The target is a BED-type domain-containing protein from Rhododendron griersonianum, and the sequence used here may be just one domain of it.

Target sequence: MSSTTGASSAPKTMEEGSVLWKFVTKLNKFGGKGGNFKWKCNYCGVTKNGSYTRVKAHLLKVTGEGVAACETVTSTDVAQFCRLMEEEKAKAEQS

Starting binder, a 67-residue minibinder: MSDEEIFEKYFRKIIKDEKNPDIPITRENLQVALENAESDFEAVMKSYKISKENLERFIALLKKILA

The predicted pose of the binder on its target:
């Protein structure tokens, strides 16, 4: 479990996770080939527009991305989301 | 701040796409920006430090363009 170094010269690929898309339902693609979708939160049922960044902000209740936090997601859910993201990041770093 | 300056300052922040930062000005994208600004009004104000007055101006401008 020891980490000898956390510093990273890696590219931004570890910021492009996708695991939390499973907790929303993509309804429609807009904006061409970018990452923007109309999506519906599987927890609170509201429909939002945006990329994975806005999905993360909604589900993790992070401010600064111009999207309201989910009113239904619990702190236990947030902890699970964080674990899934860490597993995804660890997996990407192993490859 | 002029209407053009308000639009240019906020449009792409509100409909941000990290994989396509040069979001084209289309009717579809204007409608999405309007939806985001209205449904997430408080979050948009706080995230981008927009006064209530200026965000209302942005919304009114989009509604006018889309009318």
């Amino acid at each position: 479990m020891s980490s000898t170094t956390g510093a990273s010269s890696a590219p931004k690929t570890m910021e492009e996770g996708s695991v939390l898309w499973k907790f929303v339902t993509k309804l429609n693609k807009f904006g061409g080939k970018g990452g923007n979708f109309k999506w519906k939160c599987n927890y609170c049922g509201v429909t939002k527009n945006g990329s994975y960044t806005r999905v993360k902000a909604h589900l993790l209740k992070v401010t600064g991305e111009g999207v309201a936090a989910c009113e239904t997601v619990t702190s236990t859910d947030v902890a699970q989301f964080c674990r899934l993201m860490e597993e995804e990041k660890a997996k990407a770093e192993q490859s | 701040m002029s209407d053009e300056e308000i639009f240019e300052k906020y449009f792409r922040k509100i409909i941000k796409d990290e994989k396509n930062p040069d979001i084209p000005i289309t009717r579809e994208n204007l409608q999405v920006a309007l939806e985001n600004a209205e449904s997430d009004f408080e979050a948009v104000m706080k995230s981008y430090k927009i006064s209530k007055e200026n965000l209302e101006r942005f919304i009114a401008l989009l509604k006018k363009i889309l009318a």

The site on the target includes a glycine-rich loop running from F30 to N36, strand residues K38, K48, N49 and G50, then S51 and the helical Y52, T53 and R54, and another loop from G64 to A68. The binder meets it with the end of helix 1, the following loop and helix 2.

Nothing here has been assayed: the structures and all effects on binding are a model's predictions. Each design is made from, and compared with, the best so far, called the baseline. Substitutions are always in the binder.

## Design 1: D17N

Binder D17, in the loop, lies against target G34, G35 and N36 and hydrogen-bonds to the G35 backbone. Replacing it with asparagine is predicted to weaken binding. N17 has only a hydrogen bond to target N36, and binder D40 loses its salt bridge to target R54. The neutral amide may suit this glycine-rich stretch less well than a carboxylate.

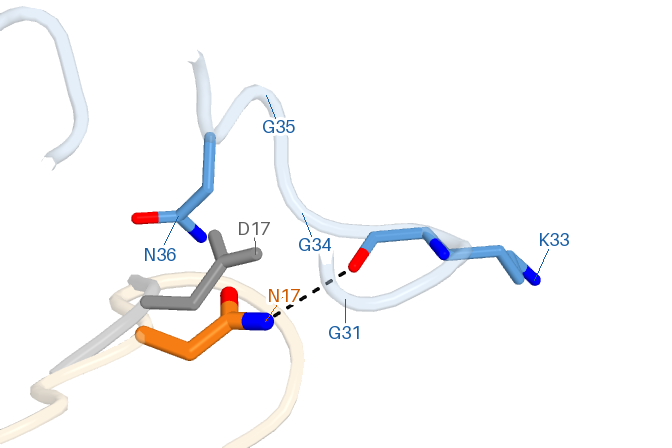
D17N near target G34, G35 and N36, with the old side chain gray, the new one orange and target residues blue. The close-ups each come from a single predicted structure, whose polar contacts are dashed; the text goes by what most predictions agree on, which may be fewer bonds.

## Design 2: I15V + Y48V

Binder I15, in helix 1, rests on target F30, and its backbone bonds to target N36. Y48, in helix 2, contacts target G66 and bonds to the E65 backbone. With valine at both positions, computed binding goes down sharply. V15 only grazes target N36, V48 has no lasting contact, and binder S47 loses bonds to the target backbone. Both valines are probably too short, though their effects cannot be separated.

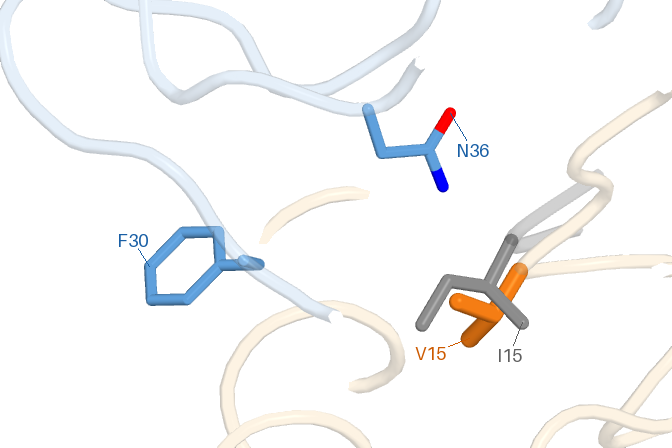
I15V beside target F30 and N36.

## Design 3: E18D

Binder E18, in the loop, hydrogen-bonds to target S51 and T53. Shortening it to aspartate is predicted to strengthen binding, and this design becomes the baseline. D18 keeps those bonds, fits against both residues, and adds bonds to the backbone of target Y52 and T53 and from its own backbone to S51. Exposed backbone NH groups at the start of a helix welcome a carboxylate, and the shorter side chain seems to place it well.

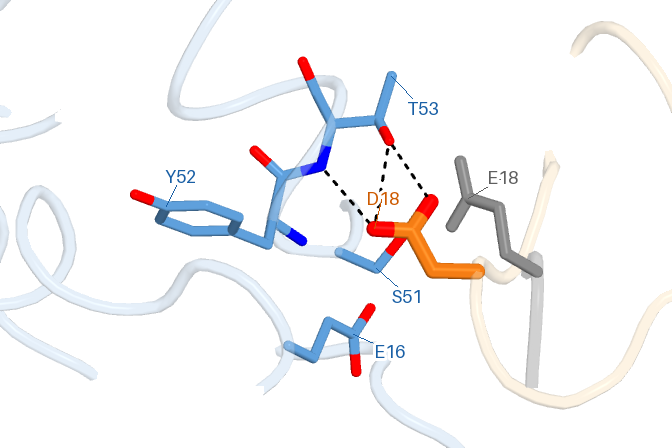
E18D with target S51, Y52 and T53.

## Design 4: I23Q

Binder I23, further along the loop, only brushes target N36. Computed binding goes down when it becomes glutamine. Yet Q23 bonds to the target G31 backbone, and binder D17 and N20 gain bonds too. The contacts do not explain the loss; perhaps isoleucine helps hold the binder's own loop in shape.

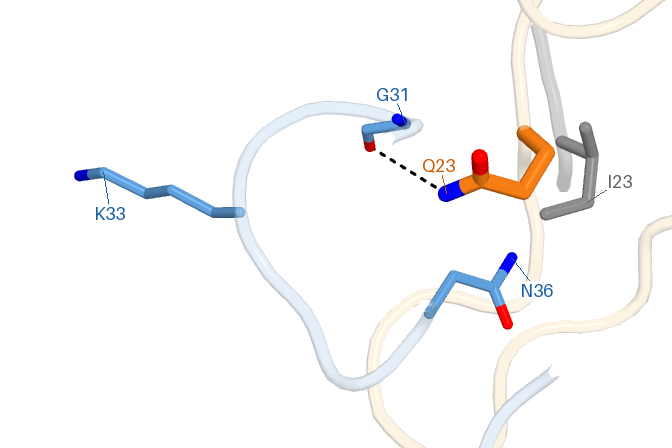
I23Q near target G31, K33 and N36.

## Design 5: K16E + D40E

Binder K16, in the loop, forms a salt bridge with target E65. D40, in helix 2, pairs with target K48 and R54, touches V67 and bonds to the A68 backbone. Together the substitutions are predicted to strengthen binding, so both join E18D in the baseline.

E16 now forms a salt bridge with target R54 and hydrogen bonds with target S51 and N36. E40 gives up R54 but keeps K48, V67 and A68. Target R54 also gains bonds to binder Y48 and the backbone of binder K13 and I14. Giving each basic target residue its own acidic partner may be the advantage, but neither substitution is tested alone.

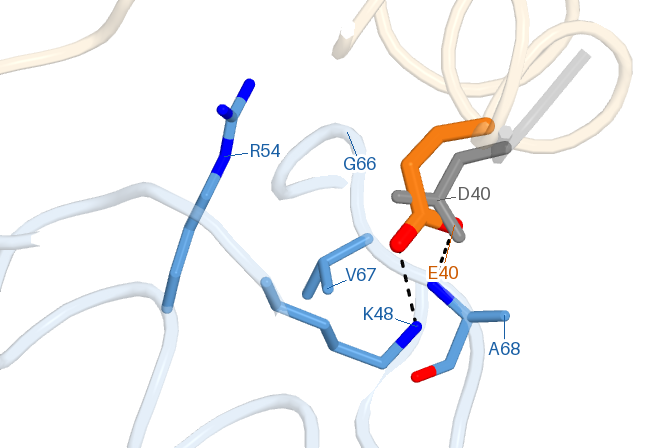
D40E among target K48, R54, V67 and A68.

## Design 6: E16F

Binder E16 engages target N36, S51 and R54. Phenylalanine in its place is predicted to weaken binding greatly. F16 leans on target N36 and makes a backbone bond to R54, but the salt bridge and the S51 bonds are gone. Binder D17 also leaves the target glycines and sits close to the like-charged target E65. A nonpolar ring apparently cannot stand in for the carboxylate.

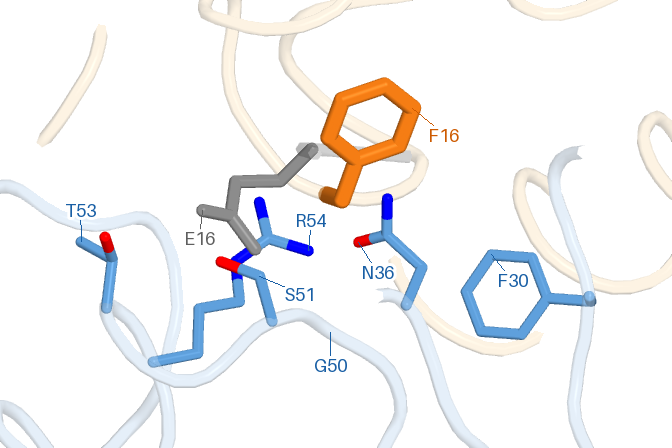
E16F near target N36, S51 and R54.

## Design 7: I14E + D17Y

Binder I14, in helix 1, bonds to target R54 through its backbone, while D17 lies along target G34 to N36. This pair sends computed binding far down. E14 gains a salt bridge to R54, and Y17 touches target N36, G50 and R54 instead of G34 and G35. Meanwhile binder K13 and E16 lose hydrogen bonds. The new residues may be disrupting the arrangement around R54, and either could be responsible.

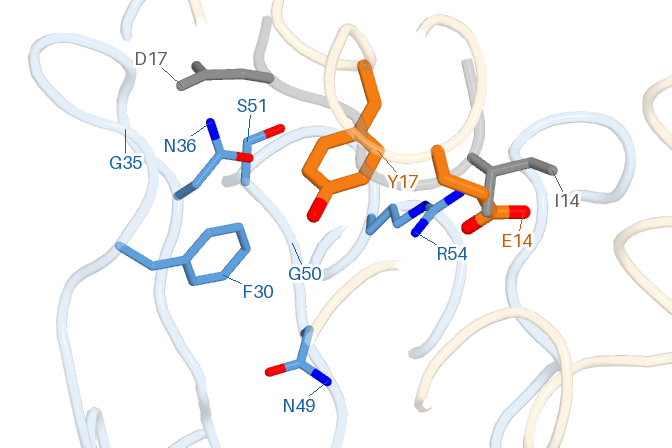
D17Y and I14E with target G35, N36, G50 and R54.

## Design 8: V32A

Binder V32, in helix 2, sits against target F30 and N49. Trimming it to alanine is predicted to weaken binding considerably. A32 still reaches F30 but not N49, and binder D18 no longer rests on target T53. Valine's branched side chain probably fills space that a lone methyl group leaves empty.

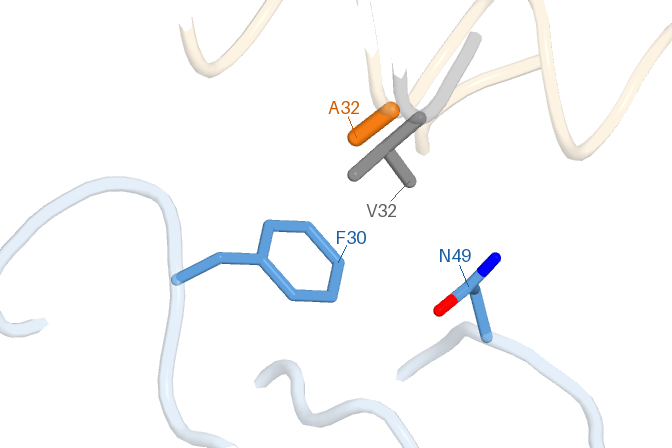
V32A facing target F30 and N49.

## Design 9: I23K + V44I

Binder I23 is at the fringe of target N36, and V44, in helix 2, contacts target G66. Computed binding goes down steeply with these substitutions. K23 touches target G31 and bonds to its backbone, and I44 stays on G66, but binder I15 loses target F30 and D17 loses contacts with the glycines. As in design 4, giving up I23 may be costly, although extra bulk at position 44 could also contribute.

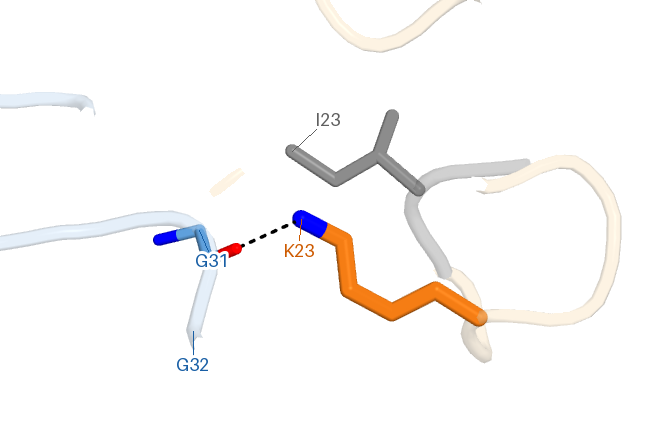
I23K near target G31 and G32, with the old binder laid onto the new pose.

## Design 10: N29S

Binder N29, in helix 2, makes only glancing contact with target F30 and G31. Serine leaves computed binding about the same, and the baseline stands. S29 has no persistent target contact, which suggests a peripheral position. The I15 and D17 contacts lost in design 9 disappear here too, so their loss alone need not explain a poor result.

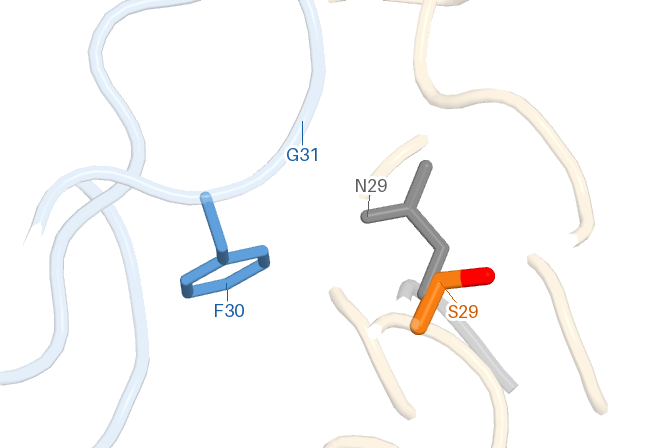
N29S beside target F30 and G31.

## Design 11: D18K + S47T

Binder D18 is hydrogen-bonded to target S51 and T53. S47, in helix 2, touches target G64 and bonds to the E65 and G66 backbone. The combination is predicted to weaken binding. K18 trades its predecessor's bonds for a salt bridge with target E65, while T47 lies against that same loop but keeps only the G66 bond. Lysine's side chain cannot accept hydrogen bonds, a likely cost, though threonine may share the blame.

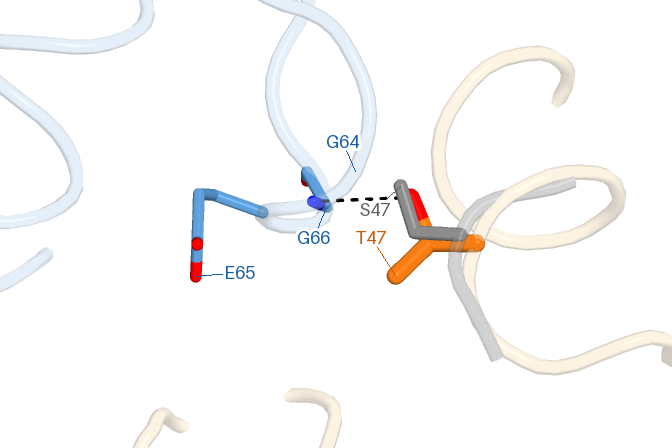
S47T against target G64, E65 and G66.

## Design 12: E16Y

Tyrosine, a ring bearing a hydroxyl, replaces binder E16, the partner of target N36, S51 and R54. The result is a large predicted weakening of binding. Y16 hardly reaches target N36 and R54, and makes no bond to S51. As with phenylalanine, the likely problem is a bulky, uncharged side chain where an acid fits.

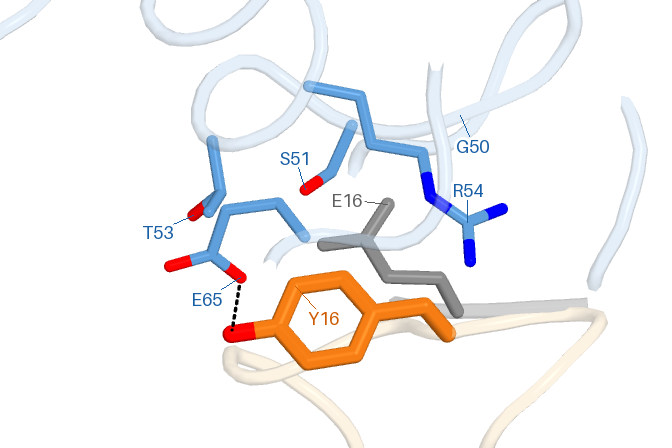
E16Y near target S51, T53 and R54.

## Design 13: I14S + E40L

The backbone of binder I14 bonds to target R54, and E40 engages target K48, V67 and A68. Computed binding goes down heavily with serine and leucine here. The model cannot place this binder with confidence, so no new contacts can be described. Leucine cannot form the K48 salt bridge and serine may loosen helix 1, but both explanations are conjecture.

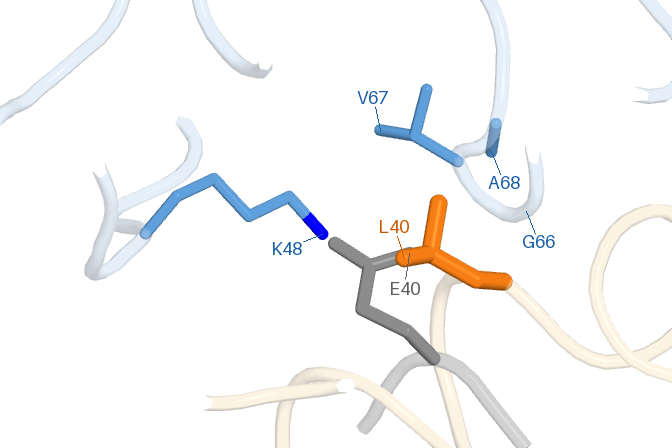
E40L with target K48, V67 and A68.

## Design 14: D18S

Here binder D18, which bonds to target S51 and T53, is changed on its own. Serine is predicted to weaken binding. S18 makes no stable contact with the target. Being small and polar appears insufficient: of the residues tried at this position, aspartate seems to offer the best combination of charge and reach.

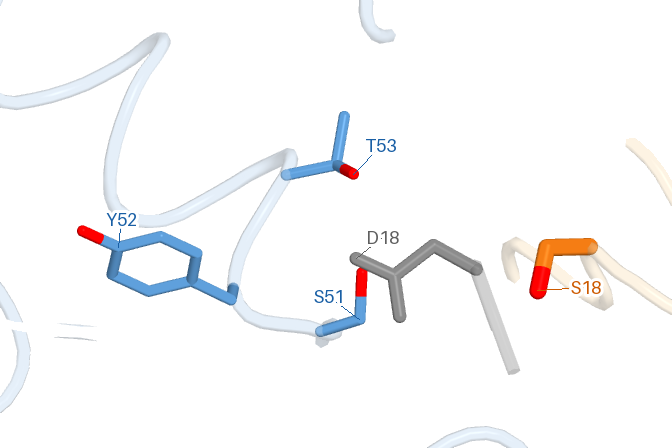
D18S near target S51, Y52 and T53.

## Design 15: A43N

Binder A43, in helix 2, rests on target V67. With asparagine, computed binding goes down a long way. N43 touches target V67 and A68, but binder E16, some distance off, loses its salt bridge with R54 and its bond to target N36. A larger, polar side chain in this close fit may shift the whole binder.

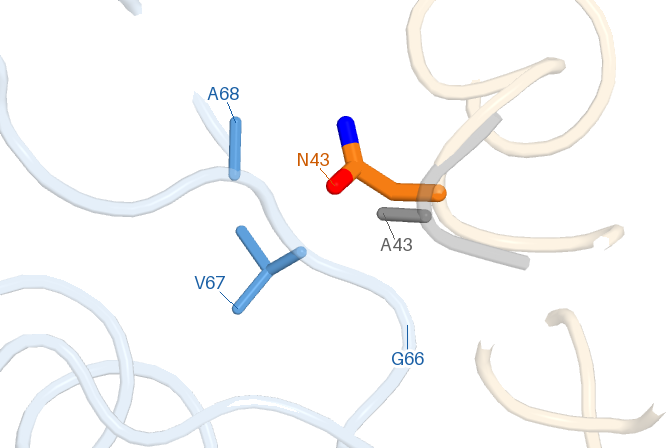
A43N beside target G66, V67 and A68.

## Design 16: E16K + N36D

Binder E16, paired with target R54, returns to lysine, and binder N36, which bonds from helix 2 to target N49, becomes aspartate. These changes are predicted to weaken binding. K16 pairs with target E65 again, while D36 keeps N49 and takes up a salt bridge with R54. Binder K13 loses its bond to R54, and D18 loses part of its hold on target S51. This is consistent with a preference for glutamate at 16, though it does not isolate that effect.

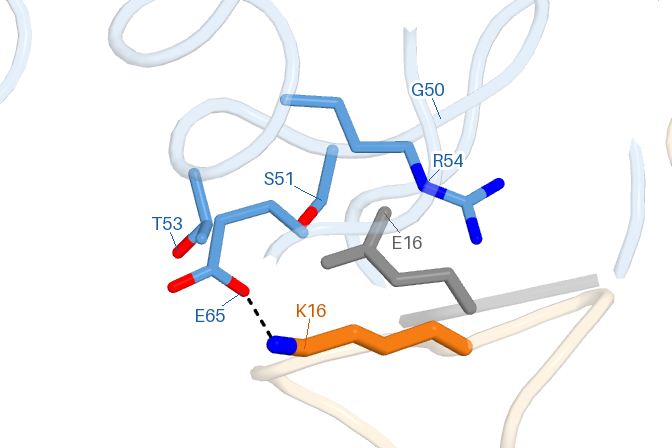
E16K with target S51, R54 and E65.

## Design 17: K19R + S47N

Binder K19, in the loop, touches target G35, and S47 lies along the backbone of target G64 to G66. Computed binding goes down markedly with this pair. R19 bonds to target T53 instead, and N47 bonds along the G64 to G66 backbone, but binder E16 loses its bond to target N36 and its packing against R54. The larger side chains may gain local contacts by displacing the binder's loop; their separate effects are unknown.

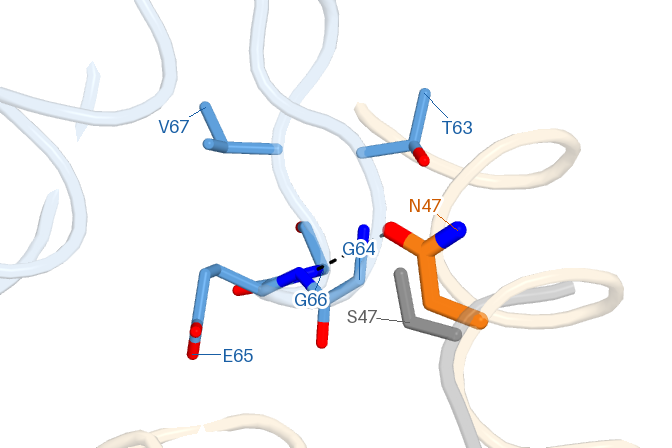
S47N along target G64, E65 and G66.

## What the target asks of a binder

The best design overall is design 5, carrying K16E + E18D + D40E. It is predicted to bind far more strongly than the starting binder, and its interface is modelled with confidence.

Final sequence: MSDEEIFEKYFRKIIEDDKNPDIPITRENLQVALENAESEFEAVMKSYKISKENLERFIALLKKILA

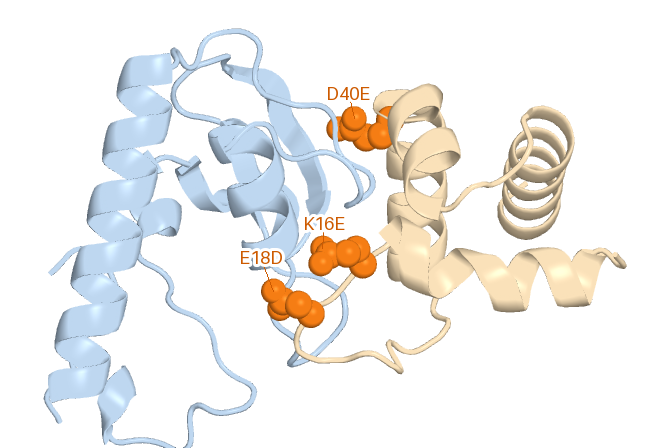
The whole final complex, with the target pale blue, the binder pale orange and side chains that differ from the start as orange spheres.

The predictions favor a run of acidic residues in the binder's loop: glutamate at 16 for target R54 and S51, aspartate at 17 along target G34 to N36, and aspartate at 18 for target S51 and T53. In helix 2, the favored design pairs E40 with target K48, while binder E35 meets target K38 and binder N36 meets target N49.

Around these polar contacts, the predictions favor a close fit: binder V32 against target F30 and N49, and a small A43 against target V67. Binder I15 on target F30, and V44, S47 and Y48 along the target's G64 to G66 loop, also look worth keeping, though they are changed only in pairs. Binder I23 is favored despite its minimal contact, whereas position 29 tolerates serine.

The predictions argue against aromatic rings at binder position 16, replacing the aspartates at 17 and 18, shrinking V32, and putting a larger polar residue at 43. A new hydrogen bond or salt bridge is not enough to justify a substitution, since several designs gain one while their computed binding goes down.